# Designing a minibinder against a Lactobacillus helveticus ketopantoate reductase family protein

The target was a ketopantoate reductase family protein from Lactobacillus helveticus, possibly just one domain of it.

Target sequence: MKVTIVGGGNIGTQFAVHFAEKDHDVYIRTSKPSCFSSVLSIVNHNGDVIHQGKIKKATSSDKEAFENADLIFVTVPSFLMKKAADQMLPYLKKE

Starting binder (65 residues): MDILEDFEEILEELRPFIESSGEVFEFLALPRGEEYVYKITVENGKLRFTRAKREDLRRVLKRQQ

In silico complex, binder last:
Amino acid sequence: MKVTIVGGGNIGTQFAVHFAEKDHDVYIRTSKPSCFSSVLSIVNHNGDVIHQGKIKKATSSDKEAFENADLIFVTVPSFLMKKAADQMLPYLKKE
Amino acid sequence: MDILEDFEEILEELRPFIESSGEVFEFLALPRGEEYVYKITVENGKLRFTRAKREDLRRVLKRQQ
Repeated sequence: MKVTIVGGGNIGTQFAVHFAEKDHDVYIRTSKPSCFSSVLSIVNHNGDVIHQGKIKKATSSDKEAFENADLIFVTVPSFLMKKAADQMLPYLKKE
Repeated sequence: MDILEDFEEILEELRPFIESSGEVFEFLALPRGEEYVYKITVENGKLRFTRAKREDLRRVLKRQQ
């Protein structure tokens, strides 16, 4: 299924890795897509990789991120939450 | 469906990290085709779940400002 994570912070990235490990098509909607590799990792305090996943794409395109998404998970700071909602609403079907 | 079950499983796995990493967090989960959306917050070091009808999304977000 398609999962879109809005926000490229620490918590959002960890969700992205976990969803990718469960074989979902993971997109990250971020203003800085060039900062992401397609393979993301979670490491423990010793630097050991404990989870790793390949995301489908990090993108700044609202269309790529939200079109046909099966789940959208928004992890931006609260002052950005309205902007994020406005960006995704045109791609949400009401019924 | 399976995607919401996966979401909940992942959230439970990450709960200690989320609860220990910060103060107040607000997340939204918007599953496709569902009547409800889910707001997730951290209050007093614990996750709180609130659901709202999908058509009320803009109202829910207005109250956060």

The site comprised a target helix bearing Ile11, Phe15, Phe19 and Lys22, a strand from Leu71 to Val74, and a helical stretch including Met81, Met88 and Leu89. The binder's first helix lay along the Phe15 helix, its first strand paired with the target strand, and its second helix reached Met81 and Leu89.

Every structure and binding outcome described here was computed, and none was measured. Each design applied swaps to the incumbent, the best binder so far, and was compared with it. Swaps always refer to binder positions.

## Design 1: I3V + I18L + R54K + L61I

I3V + I18L + R54K + L61I was predicted to be beneficial and became the incumbent. The smaller binder Val3 kept target Met1, His24 and Leu71 but gave up Val3 and Asp70. Binder Leu18 retained Ile11 without Phe15, Lys54 lost the hydrogen bond to target Lys93, and Ile61 traded target Ala85 for Lys82. These changes, mostly losses, did not explain the gain.

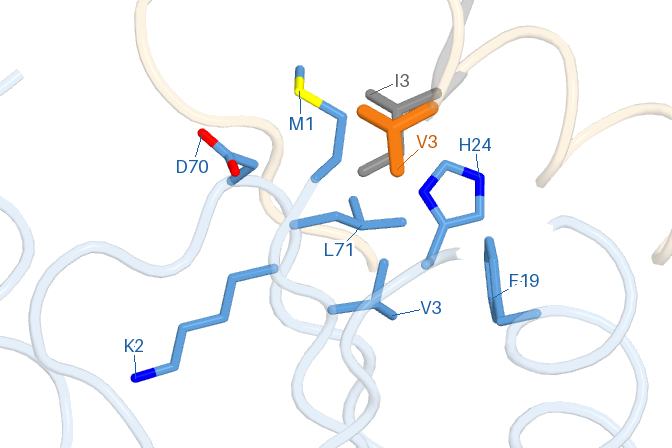
I3V near target Met1, Val3, His24, Asp70 and Leu71, with the old side chain gray, the new one orange and target residues blue. Throughout, dashed lines are the polar contacts of just the one model drawn; a bond that most other predictions lack is treated as absent in the text.

## Design 2: A29L + L30R + I61D

A29L + L30R + I61D was expected to hurt and was dropped. Binder Leu30 had formed a backbone hydrogen bond with target Ile72 and nestled against Met88 and Leu92. Arg30 did neither, plausibly because its charge suited this greasy patch poorly. Binder Leu29 stayed peripheral, while Asp61 left target Met81 and hydrogen-bonded to the Lys82 backbone.

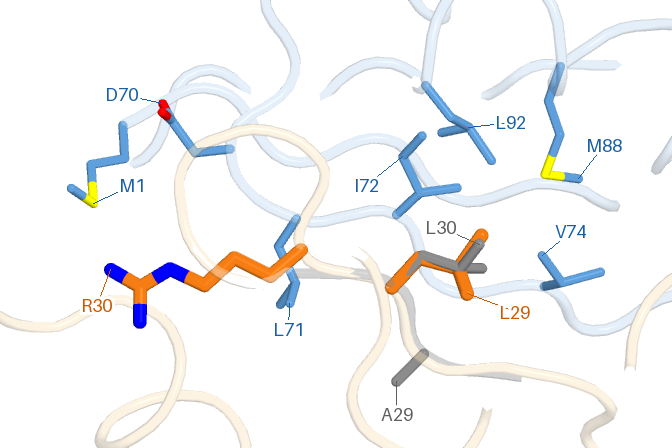
L30R and A29L beside target Ile72, Met88 and Leu92.

## Design 3: V24G + E26Q

The prediction for V24G + E26Q was neutral, so the incumbent stayed. Binder Val24 and Glu26 had contributed little contact, whereas Gly24 and Gln26 both hydrogen-bonded to target Ser78. The added bonds brought no net advantage, perhaps because exposed polar groups are already well satisfied by water.

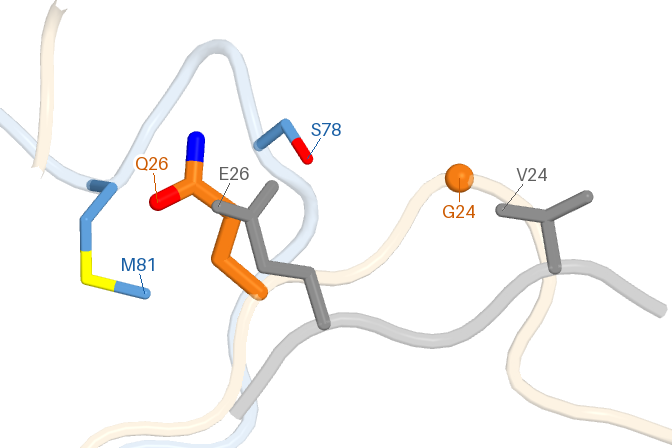
E26Q and V24G with target Ser78 and Met81.

## Design 4: M1Q + V3I + F27L + L30V

M1Q + V3I + F27L + L30V was predicted to be neutral and was not kept. Binder Gln1 lost touch with target Met1, while Ile3 regained target Val3 and Asp70. Binder Leu27 met the same partners as phenylalanine: Ile11, Phe73 and Thr75. Val30 preserved the backbone bond to target Ile72 and still reached Met88 and Leu92. Somewhat smaller hydrophobes thus seemed tolerable on the binder strand.

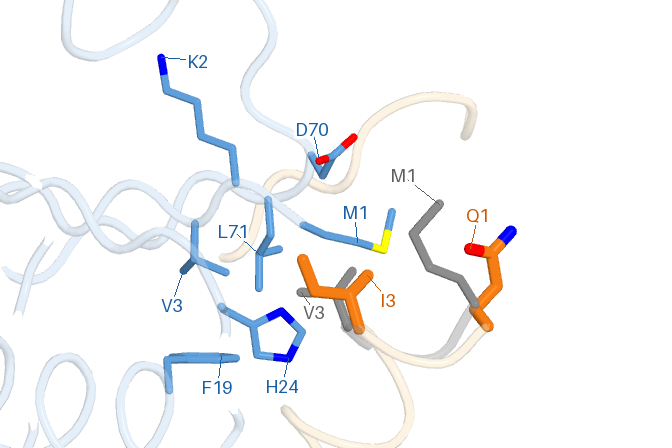
V3I and M1Q near target Met1, Val3, His24 and Leu71.

## Design 5: F17Y + L30V

F17Y + L30V also came out neutral in the prediction, leaving the incumbent in place. Binder Tyr17 kept its ring against target Ile11 and added a hydrogen bond to Asn10. Binder Val30 held the backbone bond to target Ile72 but no longer packed against that residue. The effects may have been small or may have cancelled.

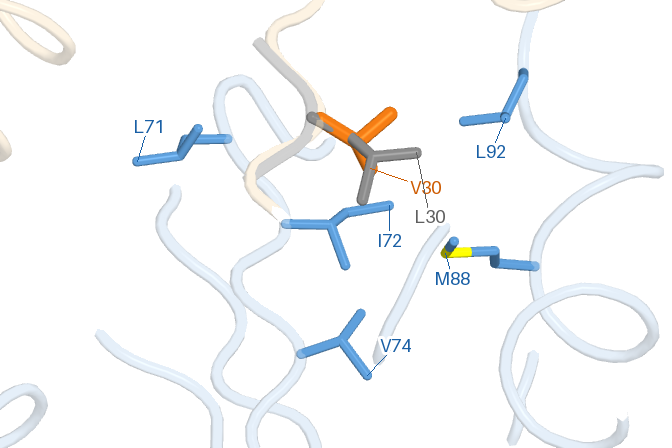
L30V among target Ile72, Met88 and Leu92.

## Design 6: F7Y + F27L

F7Y + F27L was predicted to be deleterious and was discarded. Binder Phe7 had sat among target Phe15, Phe19, Leu71 and Phe73, but Tyr7 kept only Phe19 and Phe73. Since Leu27 held its contacts and had appeared in a neutral design, the likelier cause was a hydroxyl intruding into a nonpolar pocket.

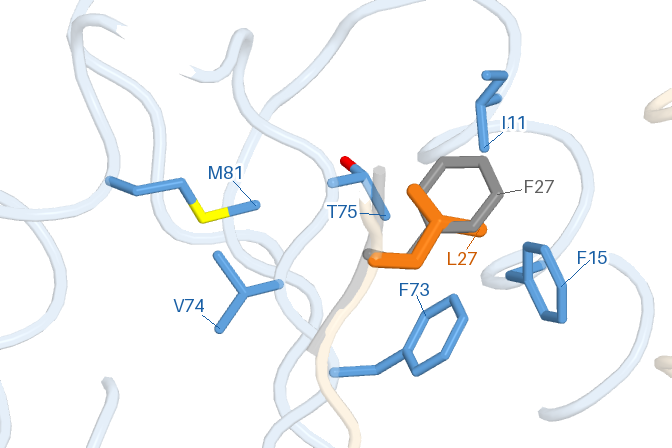
F27L with target Ile11, Phe73 and Thr75.

## Design 7: F7E + F27Y + L57A

F7E + F27Y + L57A was expected to hurt badly and was rejected. No reliable bound arrangement emerged, so the new contacts could not be read. The swaps put a charge where binder Phe7 had filled the aromatic pocket, added a hydroxyl at 27, and shortened Leu57, which had covered target Ala85 and Leu89. Any of these could have contributed.

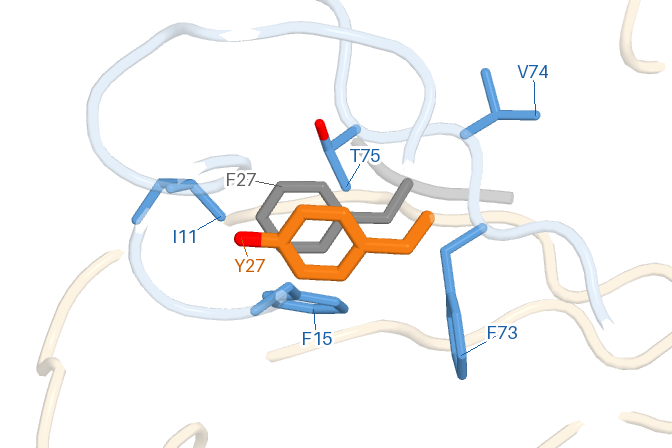
F27Y shown with target Ile11, Phe15, Phe73 and Thr75.

## Design 8: E9I + L11I + F27N + R63F

The incumbent outlasted E9I + L11I + F27N + R63F, which was predicted to be deleterious. Binder Ile9 could not form the salt bridge to target Lys22, and the small, polar Asn27 kept Phe73 but lost Ile11 and Thr75. Binder Ile11 sat closer against target Phe15, apparently without making up for this. Position 63 remained off the interface.

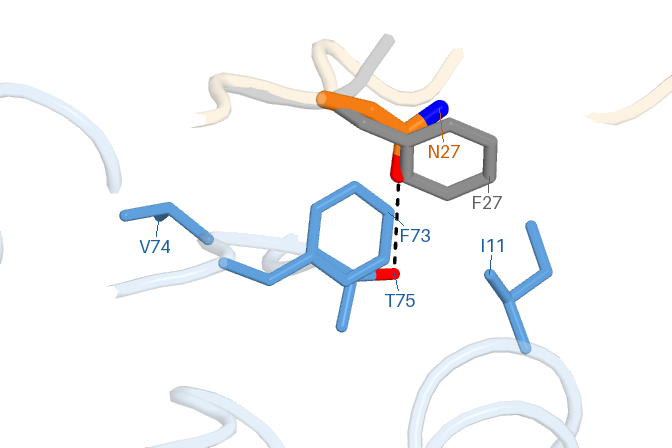
F27N near target Ile11, Phe73 and Thr75.

## Design 9: F17Y + V37F + N44G

F17Y + V37F + N44G was predicted to be strongly beneficial and took over as incumbent. Binder Tyr17 again hydrogen-bonded to target Asn10, and binder Arg32 gained Asn68 and Glu95. Positions 37 and 44 made no lasting target contact before or after, though they may have steadied the binder's fold. F17Y had been neutral alongside L30V, so it could not take sole credit.

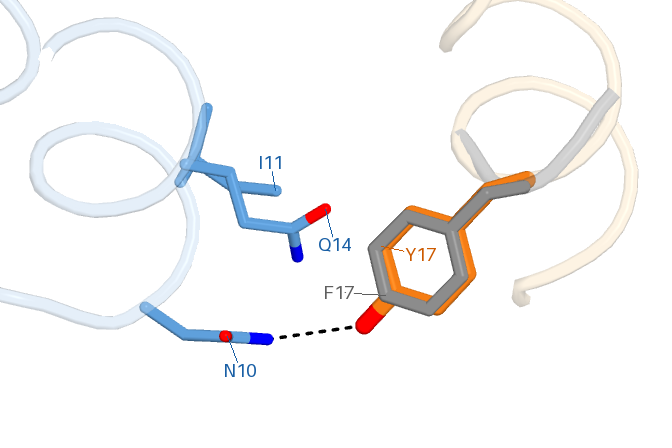
F17Y beside target Asn10, Ile11 and Gln14.

## Design 10: L11F + E26I + R58F

L11F + E26I + R58F was expected to hurt severely and was set aside. The binder shifted, and its Phe11 only grazed target Phe15. Ile26 exchanged target Ser78 and Met81 for Val74 and Thr75, while Phe58 kept Leu89 but forfeited a salt bridge to Asp86. Binder Phe27 left Ile11 and Thr75, and Leu28 lost its backbone bond to Val74, suggesting disturbed strand pairing.

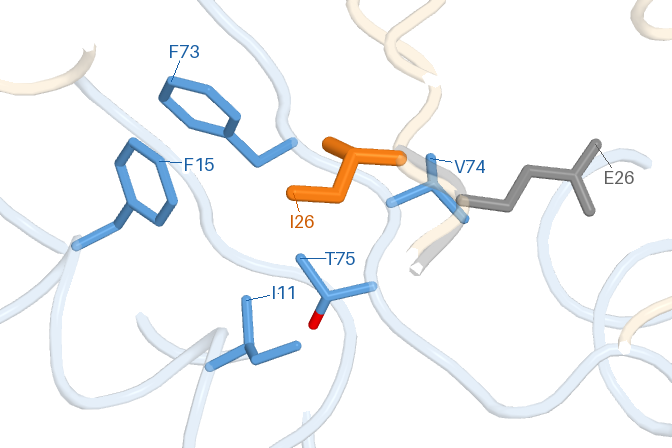
E26I near target Phe73, Val74 and Thr75, with the old binder laid onto the new pose.

## Design 11: I10V + L28K + L30A

For I10V + L28K + L30A the prediction was strongly deleterious, and the incumbent stood. Binder Val10 fell short of target Phe19, and Ala30 lost its packing with Ile72 and Met88. Lys28 kept leucine's contacts but brought a charge beside target Val74 and Met81. Both strand positions retained their backbone bonds, which suggested that pairing needed hydrophobic packing to support it.

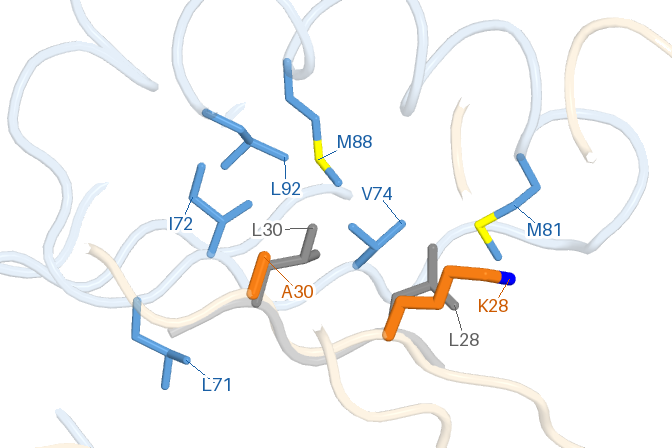
L30A and L28K facing target Ile72, Val74, Met81, Met88 and Leu92.

## Design 12: L11F + E26I

L11F + E26I was expected to hurt greatly even with binder Arg58 intact, and was not adopted. The binder moved again. Its Phe11 touched target Phe15, but Ile26 abandoned Ser78 and Met81 for Phe73, and both Tyr17 and Phe27 came off target Ile11. Extra bulk at 11 or a hydrophobe at 26 may have favored the displaced position; the two were never separated.

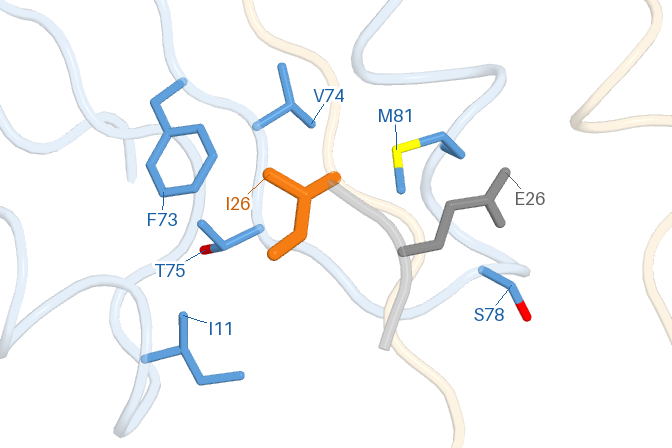
E26I with target Phe73, Ser78 and Met81.

## Design 13: M1L + L11K + L18R + L28H

M1L + L11K + L18R + L28H was predicted to be highly deleterious and was abandoned. The binder could not be placed with confidence. Its Met1 had been marginal, but Leu11, Leu18 and Leu28 had covered target Phe15, Ile11 and the Val74/Met81 surface, respectively. Charged or polar replacements probably matched those nonpolar partners poorly.

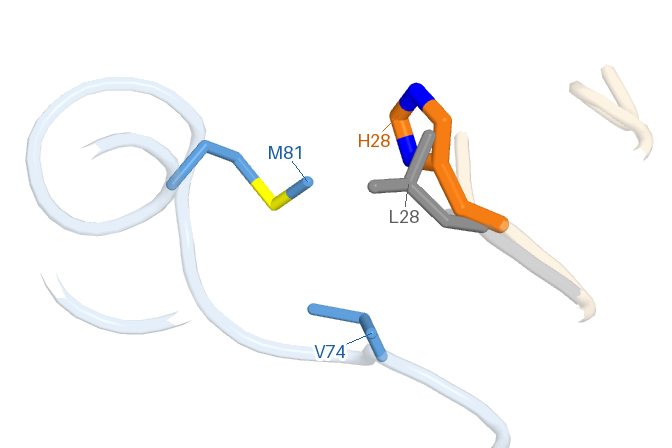
L28H shown with target Val74 and Met81.

## Design 14: K39L + E55K

K39L + E55K was expected to help, and it replaced the incumbent. Neither position touched the target consistently before or after, and binder Glu26 lost its contact with target Met81. The interface offered no explanation, although an effect on the binder's own fold or charge was possible.

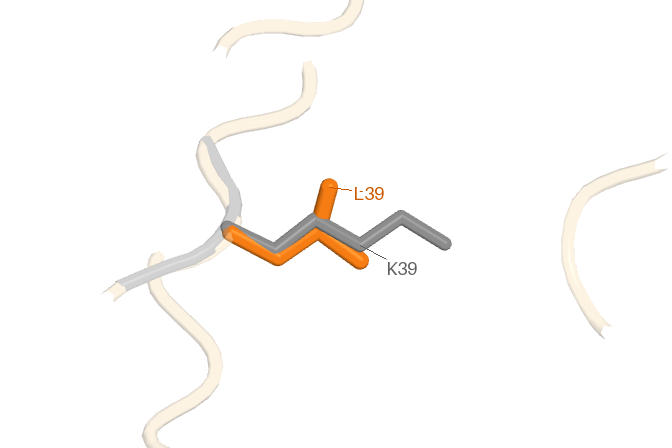
K39L, with no target residue close enough to draw.

## Design 15: E9D + F27A + R58N

E9D + F27A + R58N was predicted to be deleterious and was not carried forward. Binder Asp9 kept its charge but seemed too short to reach target Lys22. Ala27 lost target Ile11, and Asn58 gave up the Asp86 salt bridge and only brushed Leu89. Each swap reduced reach, so the blame could not be assigned.

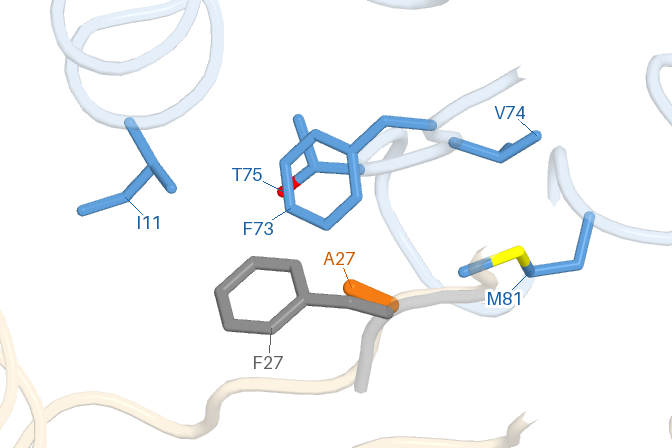
F27A near target Ile11, Phe73 and Thr75.

## Design 16: F25Y + F27H

F25Y + F27H was expected to hurt substantially, and the incumbent remained. Binder Tyr25 still met target Ile11, while His27 kept phenylalanine's partners and added a hydrogen bond to Thr75. However, binder Leu11 lost target Phe15, and Tyr17 lost Ile11. More polar rings may have loosened this hydrophobic cluster despite the new bond.

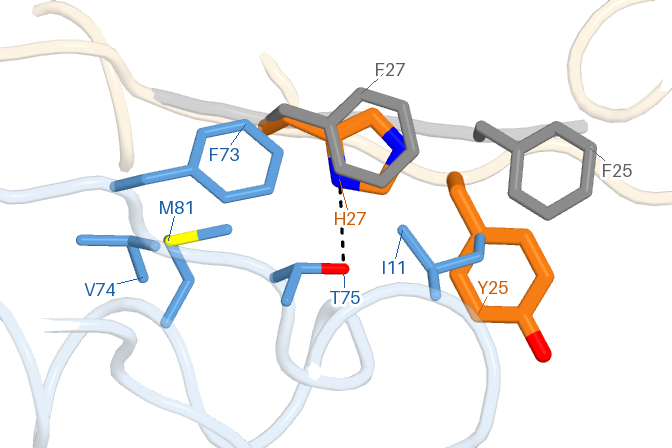
F27H and F25Y around target Ile11, Phe73 and Thr75.

## The resulting binder

Design 14 was the best overall, carrying the swaps from designs 1, 9 and 14. It was predicted to be far better than the start and had a confidently modelled interface.

Final sequence: MDVLEDFEEILEELRPYLESSGEVFEFLALPRGEEYFYLITVEGGKLRFTRAKKKDLRRVIKRQQ

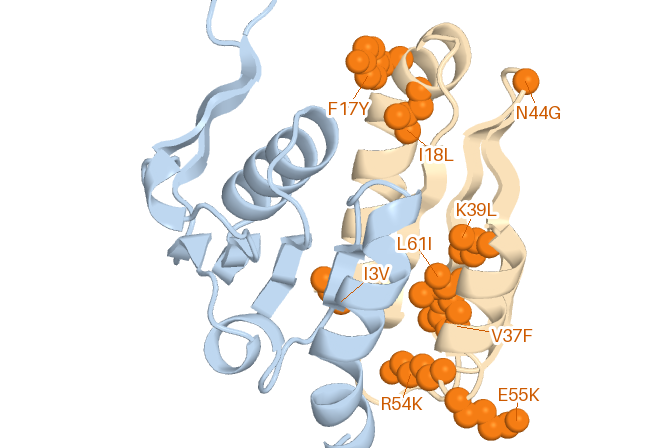
The final complex, with the target pale blue, the binder pale orange and side chains that differ from the start as orange spheres.

## What the predictions favored

The predictions favored a hydrophobic core: binder Phe7 and Ile10 against target Phe15 and Phe19, Leu11 against Phe15, and Leu18, Phe25 and Phe27 around Ile11. Binder Leu28 and Leu30 paired with the target backbone at Val74 and Ile72 while covering Met81, Met88 and Leu92. Leucine at 27 and valine at 30 appeared tolerable.

At the rim, the best model used long charged side chains, with binder Glu9, Arg32, Lys54 and Arg58 bridging to target Lys22, Asp70, Glu95 and Asp86, respectively. Binder Tyr17 hydrogen-bonded to Asn10.

Although swaps were always tested in combination, the predictions argued against polar or charged groups in the core, alanine at 27 or 30, breaking the rim salt bridges, and combining Phe11 with Ile26. Extra hydrogen bonds did not guarantee a gain, and positions away from the interface also appeared to matter.